# A nanobody against small nuclear ribonucleoprotein E

The target is small nuclear ribonucleoprotein E from Teleostei: MAYRGQGQKVQKVMVQPINLIFRYLQNRSRIQVWLYEQVNMRIEGCIIGFDEYMNLVLDDAEEVHMKTKNRKPLGRIMLKGDNITLLQSVSN

The starting nanobody, numbered sequentially along its chain, is: QVQLQESGGGLVQAGGSLRLSCAASGITLRSNMLAWYRQTPGKQRERIAIITTGGNTNYVDSVKGRFTISRDDAKNTMYLQMNSLIPEDTAVYYCNLLKKLEYTAEDFWGRGTQVTVSS

A model of the two together, with the target as the first chain:
Amino acid sequence: MAYRGQGQKVQKVMVQPINLIFRYLQNRSRIQVWLYEQVNMRIEGCIIGFDEYMNLVLDDAEEVHMKTKNRKPLGRIMLKGDNITLLQSVSN
Amino acid sequence: QVQLQESGGGLVQAGGSLRLSCAASGITLRSNMLAWYRQTPGKQRERIAIITTGGNTNYVDSVKGRFTISRDDAKNTMYLQMNSLIPEDTAVYYCNLLKKLEYTAEDFWGRGTQVTVSS
Repeated sequence: MAYRGQGQKVQKVMVQPINLIFRYLQNRSRIQVWLYEQVNMRIEGCIIGFDEYMNLVLDDAEEVHMKTKNRKPLGRIMLKGDNITLLQSVSN
Repeated sequence: QVQLQESGGGLVQAGGSLRLSCAASGITLRSNMLAWYRQTPGKQRERIAIITTGGNTNYVDSVKGRFTISRDDAKNTMYLQMNSLIPEDTAVYYCNLLKKLEYTAEDFWGRGTQVTVSS
């Protein structure tokens, strides 16, 4: 198990274009959120708000466990932008 | 007690303009995302304009280029400038504030103001 502290720099966080975030928000697209240093679990939900630090408010959010495919409902949550690596649309 | 109060609605001829205001009390607009919604009878509310804390704006296609959302955090007031109005813009307009909390967020809504655009 390797966390940071191995003497290497942490990979840069991918910054999503603000216009893409607005598109997801306006279209009520369900998105999957990849989390920093977390490969076994992702968050899904619909963006209903965000700020200039890329903190996101997700509605109807779920934890999605990538190996088991189990889902845990979370309701409405706020994700801190520092923990977000990537956003992807889940469906059309 | 948190209150959002819209004003500036009314009857206007097609091609005309209106400016809606949303004044907040019991809560600050600063540091929160703001939006305007509209609703016609029998339909769900539609979010038509958004302004972030950083001042970035976005609009649905049906109002883009005609409507402008703005905020004046010092006056604790948000605005919607509505130009080139068409009858399809007839609706009740609501202001919305999304307040961030530590792990979630809470919506606050105004009571709505009627805009009627006559042909």

Every structure and binding effect described here is predicted by computation rather than measured.

1. The first round puts I50Y and T104M into the starting nanobody, which is our template, the best design so far. Predicted affinity decreases sharply. In the template, I50 of CDR2 rests against target helix residues F22, L25 and Q26, while T104 of CDR3 hydrogen-bonds to the backbone of target R76. Tyrosine adds bulk and methionine lacks a hydroxyl, but the variant cannot be placed reliably, so these are only possible causes.

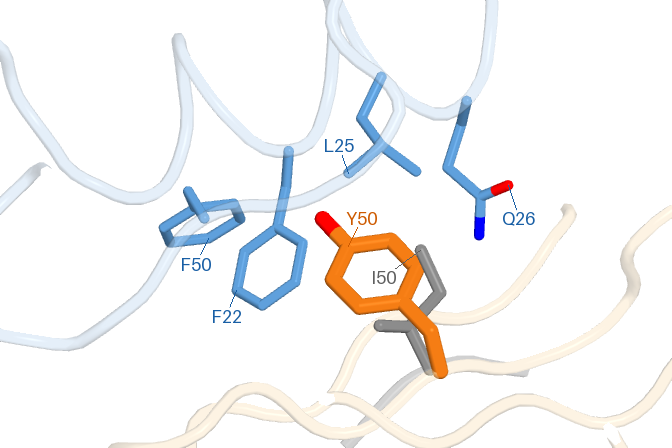
I50Y is overlaid on the earlier pose near target F22, L25, Q26 and F50, with the old side chain gray, the new one orange and the target blue. Each close-up shows one of several predicted models, with close polar atoms joined by dashes; a bond that most other predictions lack is treated as absent in the text.

2. Next come N58I and T104E, and the variant scores far below the template. N58, in CDR2, lies against target F22 and hydrogen-bonds to Q26. Isoleucine cannot make that bond, and glutamate cannot donate one to a backbone carbonyl as threonine can. With no dependable model of the complex, either could be responsible.

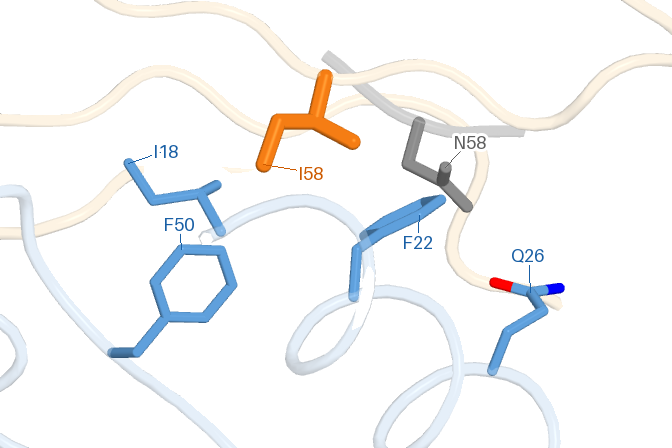
N58I is shown with target I18, F22, Q26 and F50.

3. With N58K and A105G, the modelled interface deteriorates badly and the binding position becomes uncertain. Lysine puts a long, charged chain where asparagine met target F22. Glycine removes the methyl group that A105 of CDR3 sets against target V57, and may also loosen the loop.

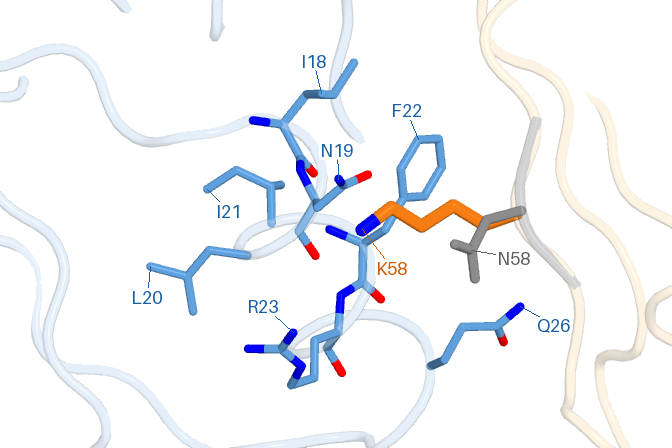
N58K is superimposed on the earlier pose near target F22, R23 and Q26.

4. This round pairs T57Q with L98Y, and predicted affinity decreases steeply. The binder's T57, in CDR2, only grazes target F22, whereas L98 of CDR3 nestles against the strand residues I48 and V57. A tyrosine ring may be too large for that hydrophobic spot, though no trustworthy structure emerges to show it.

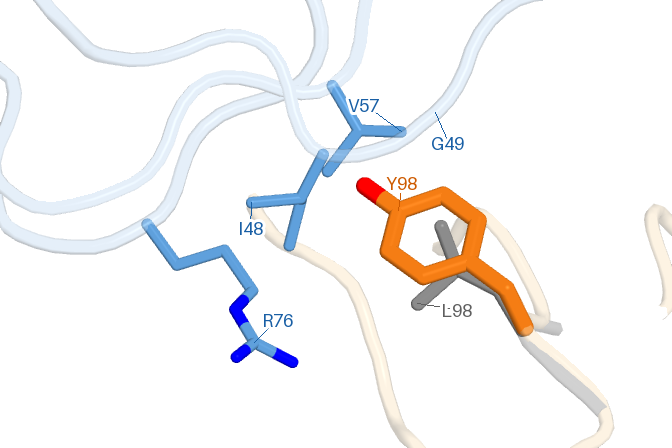
L98Y is overlaid on the earlier pose beside target I48, G49, V57 and R76.

5. T53I and N58Y together score below the template. In CDR2, isoleucine gives up the hydrogen bond from T53 to target E52, although the binder's T52 and N56 now bond to that glutamate. Y58 spreads over target I18, F22 and F50 without the old bond to Q26, which the binder's V60 now touches. Meanwhile, T52 leaves target F22 and F50, and framework R47 loses its bond to the target's L25 backbone. The new aromatic contacts seem to come at the expense of existing ones.

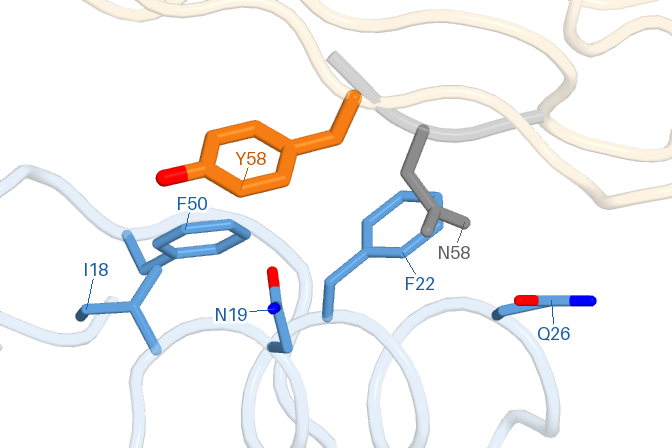
N58Y is shown among target I18, F22, Q26 and F50.

6. We turn to R30S and K100M, and predicted affinity increases. Position 30, in CDR1, has no lasting contact with the target either way. In CDR3, K100 forms a salt bridge with target D51; methionine gives this up and lies against D51, N55, V57 and M78. Covering that partly hydrophobic patch is plausibly worth more than the charge pair, though R30S may contribute. Both changes enter the template.

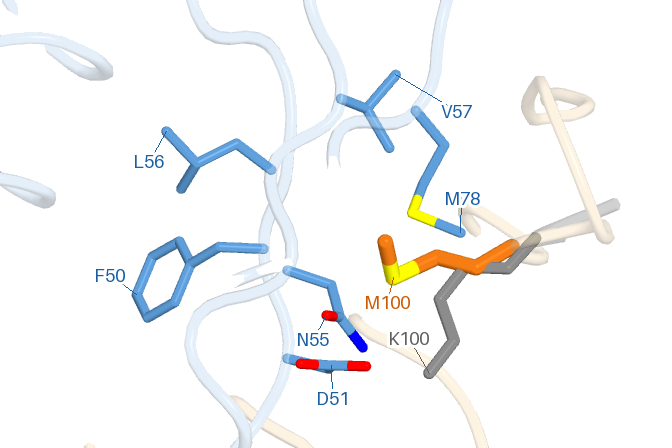
K100M is shown with target D51, N55, V57 and M78.

7. The changes are T53K and T104Y, and the result scores well below the new template. Despite its complementary charge, K53 hardly reaches target E52. Y104 loses the bond to the R76 backbone and only brushes target M78. That methionine also loses its contact with the binder's M100 and its main-chain hydrogen bond with Y103, suggesting that this stretch of CDR3 shifts away.

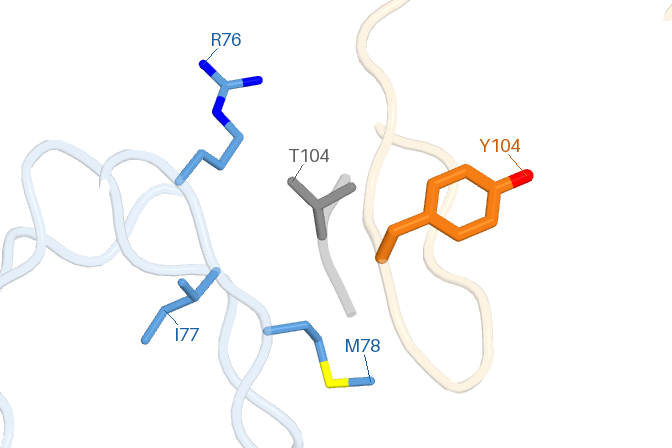
T104Y is shown beside target R76, I77 and M78.

8. When G54A joins T104E, the modelled interface deteriorates greatly. Alanine brings CDR2 into fuller contact with target E52 than glycine does. However, E104 makes no bond to the R76 backbone, and Y103 again loses its bond to target M78. The repeated pattern suggests that threonine helps hold the neighbouring main chain in place.

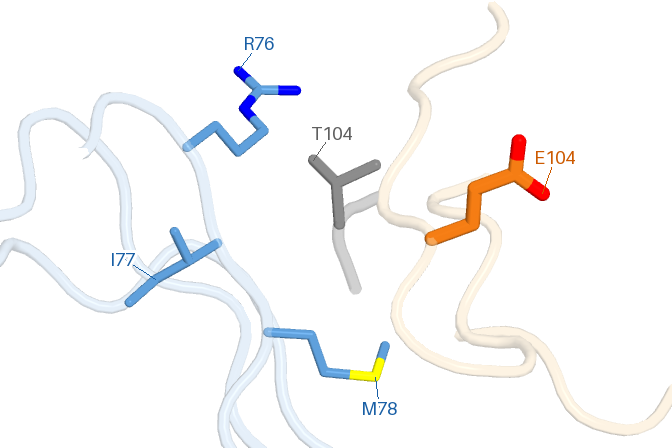
T104E is shown next to target R76, I77 and M78.

9. For I50V with M100L, predicted affinity is essentially unchanged. Valine keeps isoleucine's contact with target F22. Leucine still meets target D51 and M78 but no longer N55 or V57, while the binder's T53 gains a bond to the E52 backbone. These conservative changes may be individually neutral or may offset each other. The template stays as it is.

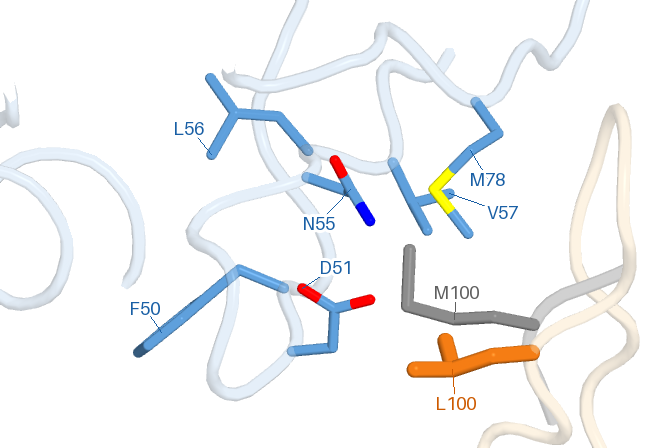
M100L is shown with target D51, N55, V57 and M78.

10. T104W and A105Q alter adjacent CDR3 residues, and the variant scores far below the template. Tryptophan replaces the small hydroxyl-bearing residue at the target's R76 backbone, and glutamine puts a longer, polar chain where alanine meets V57. Crowding is plausible, but the predicted placement is too uncertain to confirm it.

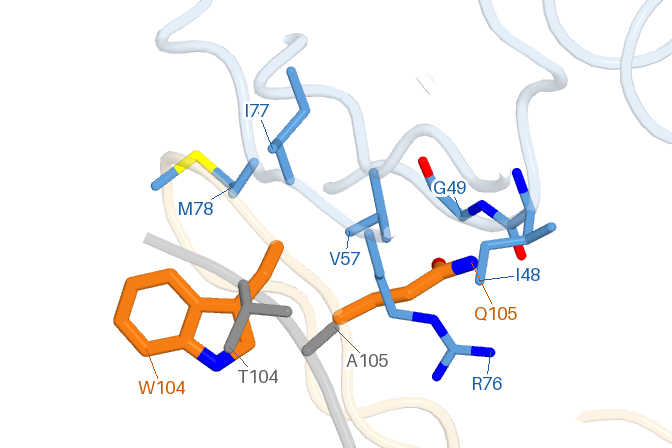
T104W and A105Q are overlaid on the earlier pose near target V57, R76, I77 and M78.

11. Now we have L98V and T104A. Predicted affinity decreases markedly, and no convincing complex forms. Valine may be too short to reach target I48 and V57, and alanine has no hydroxyl for the R76 backbone. Smaller side chains fare no better here than the larger ones tried before.

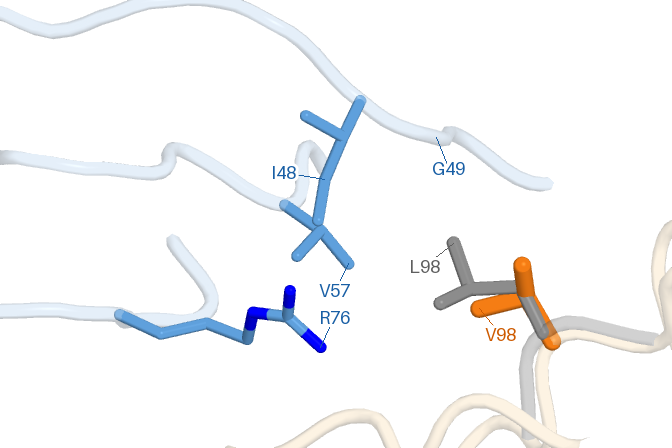
L98V is superimposed on the earlier pose beside target I48, V57 and R76.

12. Within CDR2, I50L and T52Q make the modelled interface deteriorate severely. L50 extends its contacts from target F22 to L25 and F50, but Q52 keeps only F50 of the aromatic pair that threonine touches. The binder's N56 also leaves target I18, and N58 loses its bond to Q26. Extra contact at one position apparently cannot make up for a poorer fit along the helix.

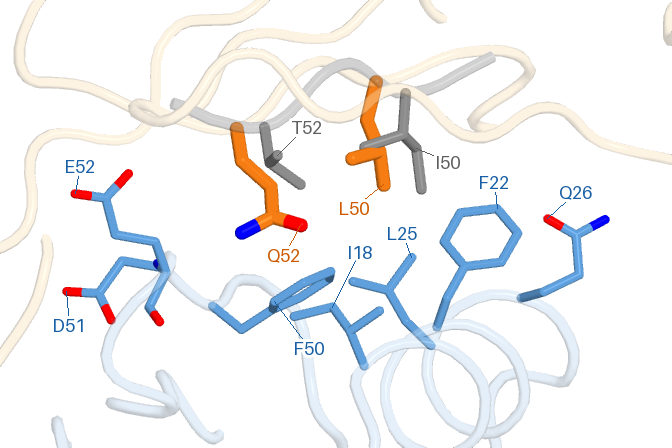
T52Q and I50L are shown with target I18, F22, L25, Q26 and F50.

13. The combination of Y103L and T104V scores far below the template, with no reliable binding arrangement. Y103 bonds to target M78 through its main chain, which leucine could in principle also do. Valine has nearly the shape of threonine but no hydroxyl for the R76 backbone. That points towards the hydroxyl, although the leucine's effect cannot be separated out.

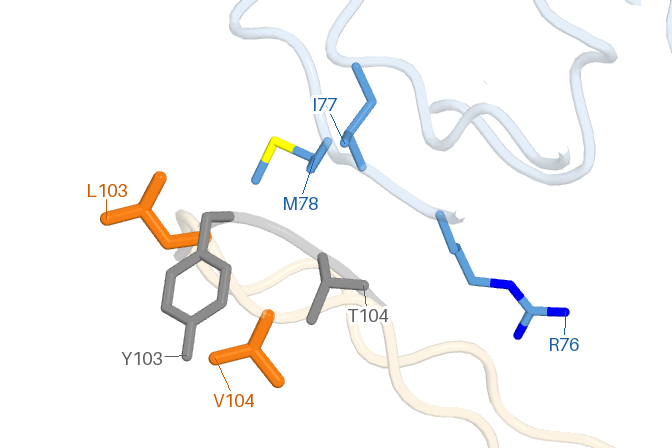
Y103L and T104V are shown alongside target R76, I77 and M78.

14. With T53K and L98K, predicted affinity decreases drastically. One lysine replaces the hydroxyl that bonds to target E52, and the other brings a charge to hydrophobic I48 and V57. Burying that charge would be costly, but the model settles on no clear complex, so this remains an inference.

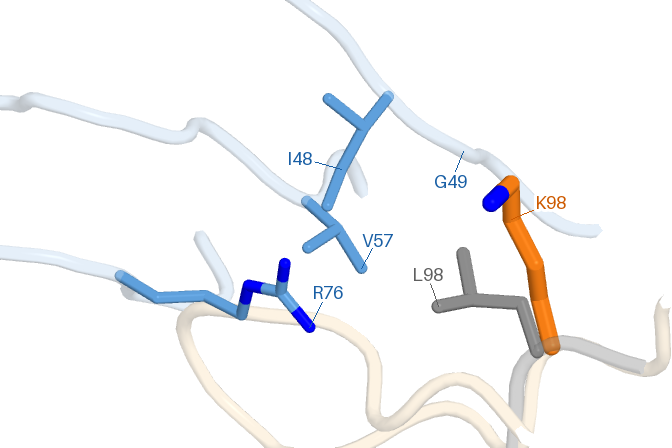
L98K is overlaid on the earlier pose near target I48, V57 and R76.

15. This round makes L29V and T53S, and the modelled interface improves. Neither leucine nor valine at CDR1 position 29 holds a persistent target contact. Serine preserves the hydrogen bond to target E52 that isoleucine and lysine failed to keep. The contacts are thus unchanged and do not explain the gain. Both changes are carried forward.

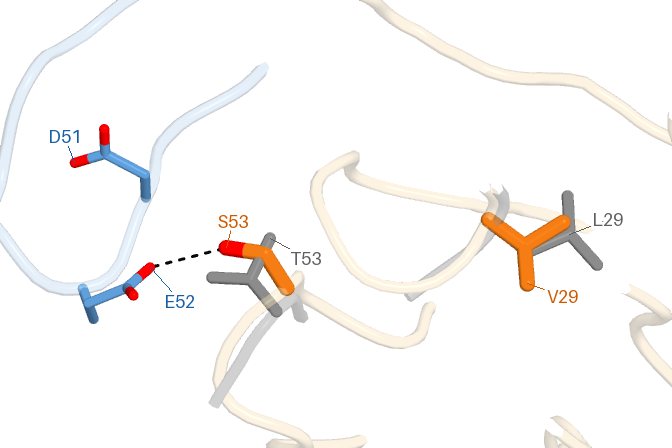
T53S and L29V are shown with target D51 and E52.

16. L101I and T104W, both in CDR3, score far below the updated template. Position 101 only skims target M78 with either side chain. W104 loses the bond to the R76 backbone in exchange for glancing contact with I77 and M78, and the binder's M100 slips off target N55. The large ring appears to be a poor substitute for a well-placed hydroxyl.

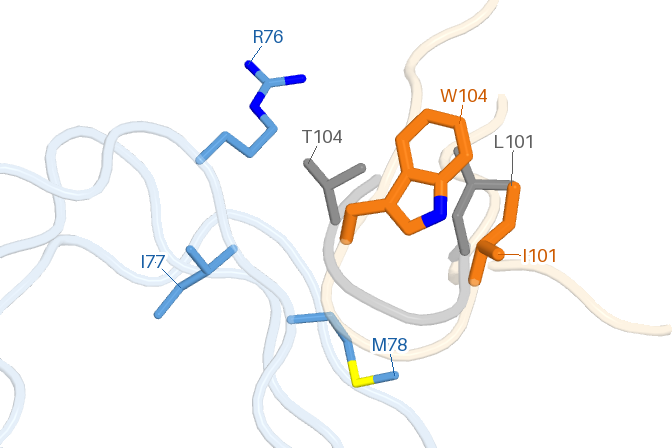
T104W and L101I are shown near target R76, I77 and M78.

17. After M33L and I50S, predicted affinity decreases substantially. In the current template, M33 of CDR1 touches target L25 and G49, and I50 touches F22 and L25. Leucine alters the shape of the first contact, while serine removes most of the hydrophobic surface from the second. Both may weaken the hold on the helix, but the variant has no dependable structure to check.

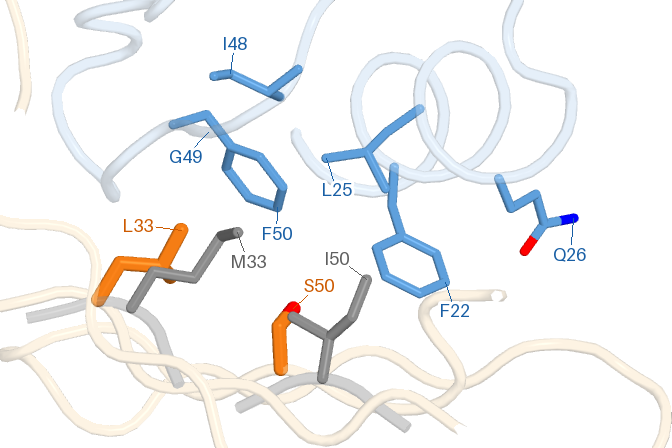
M33L and I50S are shown with target F22, L25, G49 and F50.

18. We try M33Q with Y103N, and the variant scores above the template. Glutamine trades methionine's contacts with target L25 and G49 for hydrogen bonds to the backbone of I48 and F50. Its amide can both donate and accept, which suits an exposed strand edge and probably explains the gain, though the change is not tested alone. N103 retains the main-chain bond to target M78, so that bond does not need a ring. The template takes both changes.

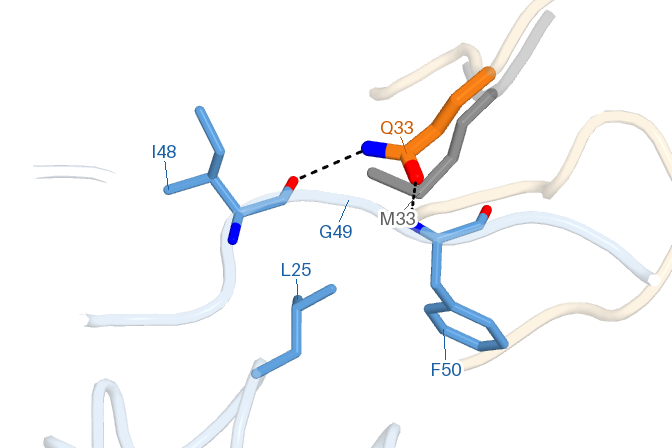
M33Q is shown with target L25, I48, G49 and F50.

19. With Y59D and D107N, the modelled interface deteriorates heavily. Position 59, in CDR2, makes only faint contact with target Q26 before or after. D107 of CDR3 forms a salt bridge with target R76, whereas the similarly sized but neutral asparagine scarcely meets it. The lost charge pair is the likelier cause, although Y59D may also disturb the nanobody.

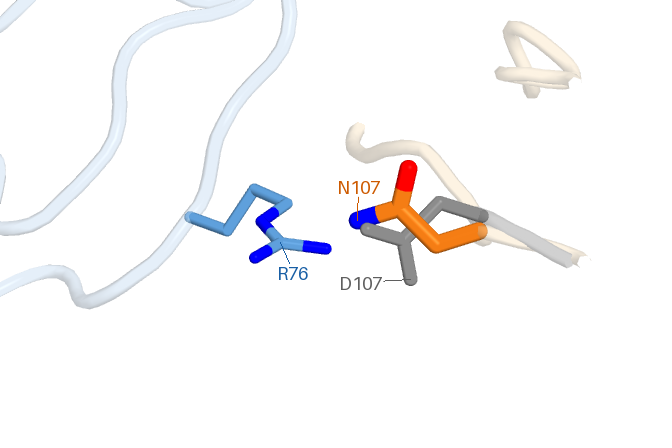
D107N is shown beside target R76.

The best design overall is the template from round 18, carrying L29V, R30S, M33Q, T53S, K100M and Y103N. It scores far above the starting nanobody, and its interface is predicted with confidence.

Its sequence is: QVQLQESGGGLVQAGGSLRLSCAASGITVSSNQLAWYRQTPGKQRERIAIITSGGNTNYVDSVKGRFTISRDDAKNTMYLQMNSLIPEDTAVYYCNLLKMLENTAEDFWGRGTQVTVSS

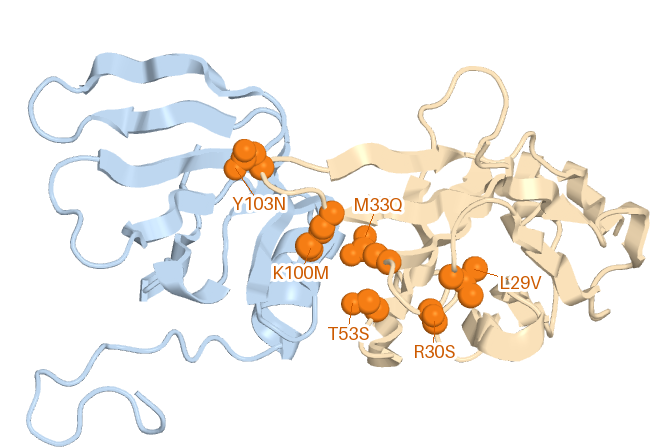
The whole final complex is shown with the target pale blue, the binder pale orange and the side chains that differ from the start as orange spheres.

So what does this target want from a binder? Since the changes come in pairs, each preference is an inference. Along the target's strands, the predictions favor glutamine at binder position 33 for the backbone of I48 and F50, leucine at 98 against I48 and V57, and a small alanine at 105 against V57. At 100 they favor an uncharged, hydrophobic side chain reaching towards M78, such as methionine.

Around target R76 and M78, they favor precise polar contacts: a main-chain bond from binder position 103, threonine's hydroxyl at 104 and a negative charge at 107. Every variant that replaces T104 scores far below its template.

On the target's helices, the favored arrangement has isoleucine or valine at binder position 50 and compact T52, N56 and N58 around F22, with framework R47 bonding to the L25 backbone. A small hydroxyl-bearing residue at 53 suits the nearby E52, although that bond is not among the final model's steady contacts.

The predictions argue against bulkier replacements at 50, 52 and 58, against lysine at 53 or 98, and against giving up the polar contacts with target R76.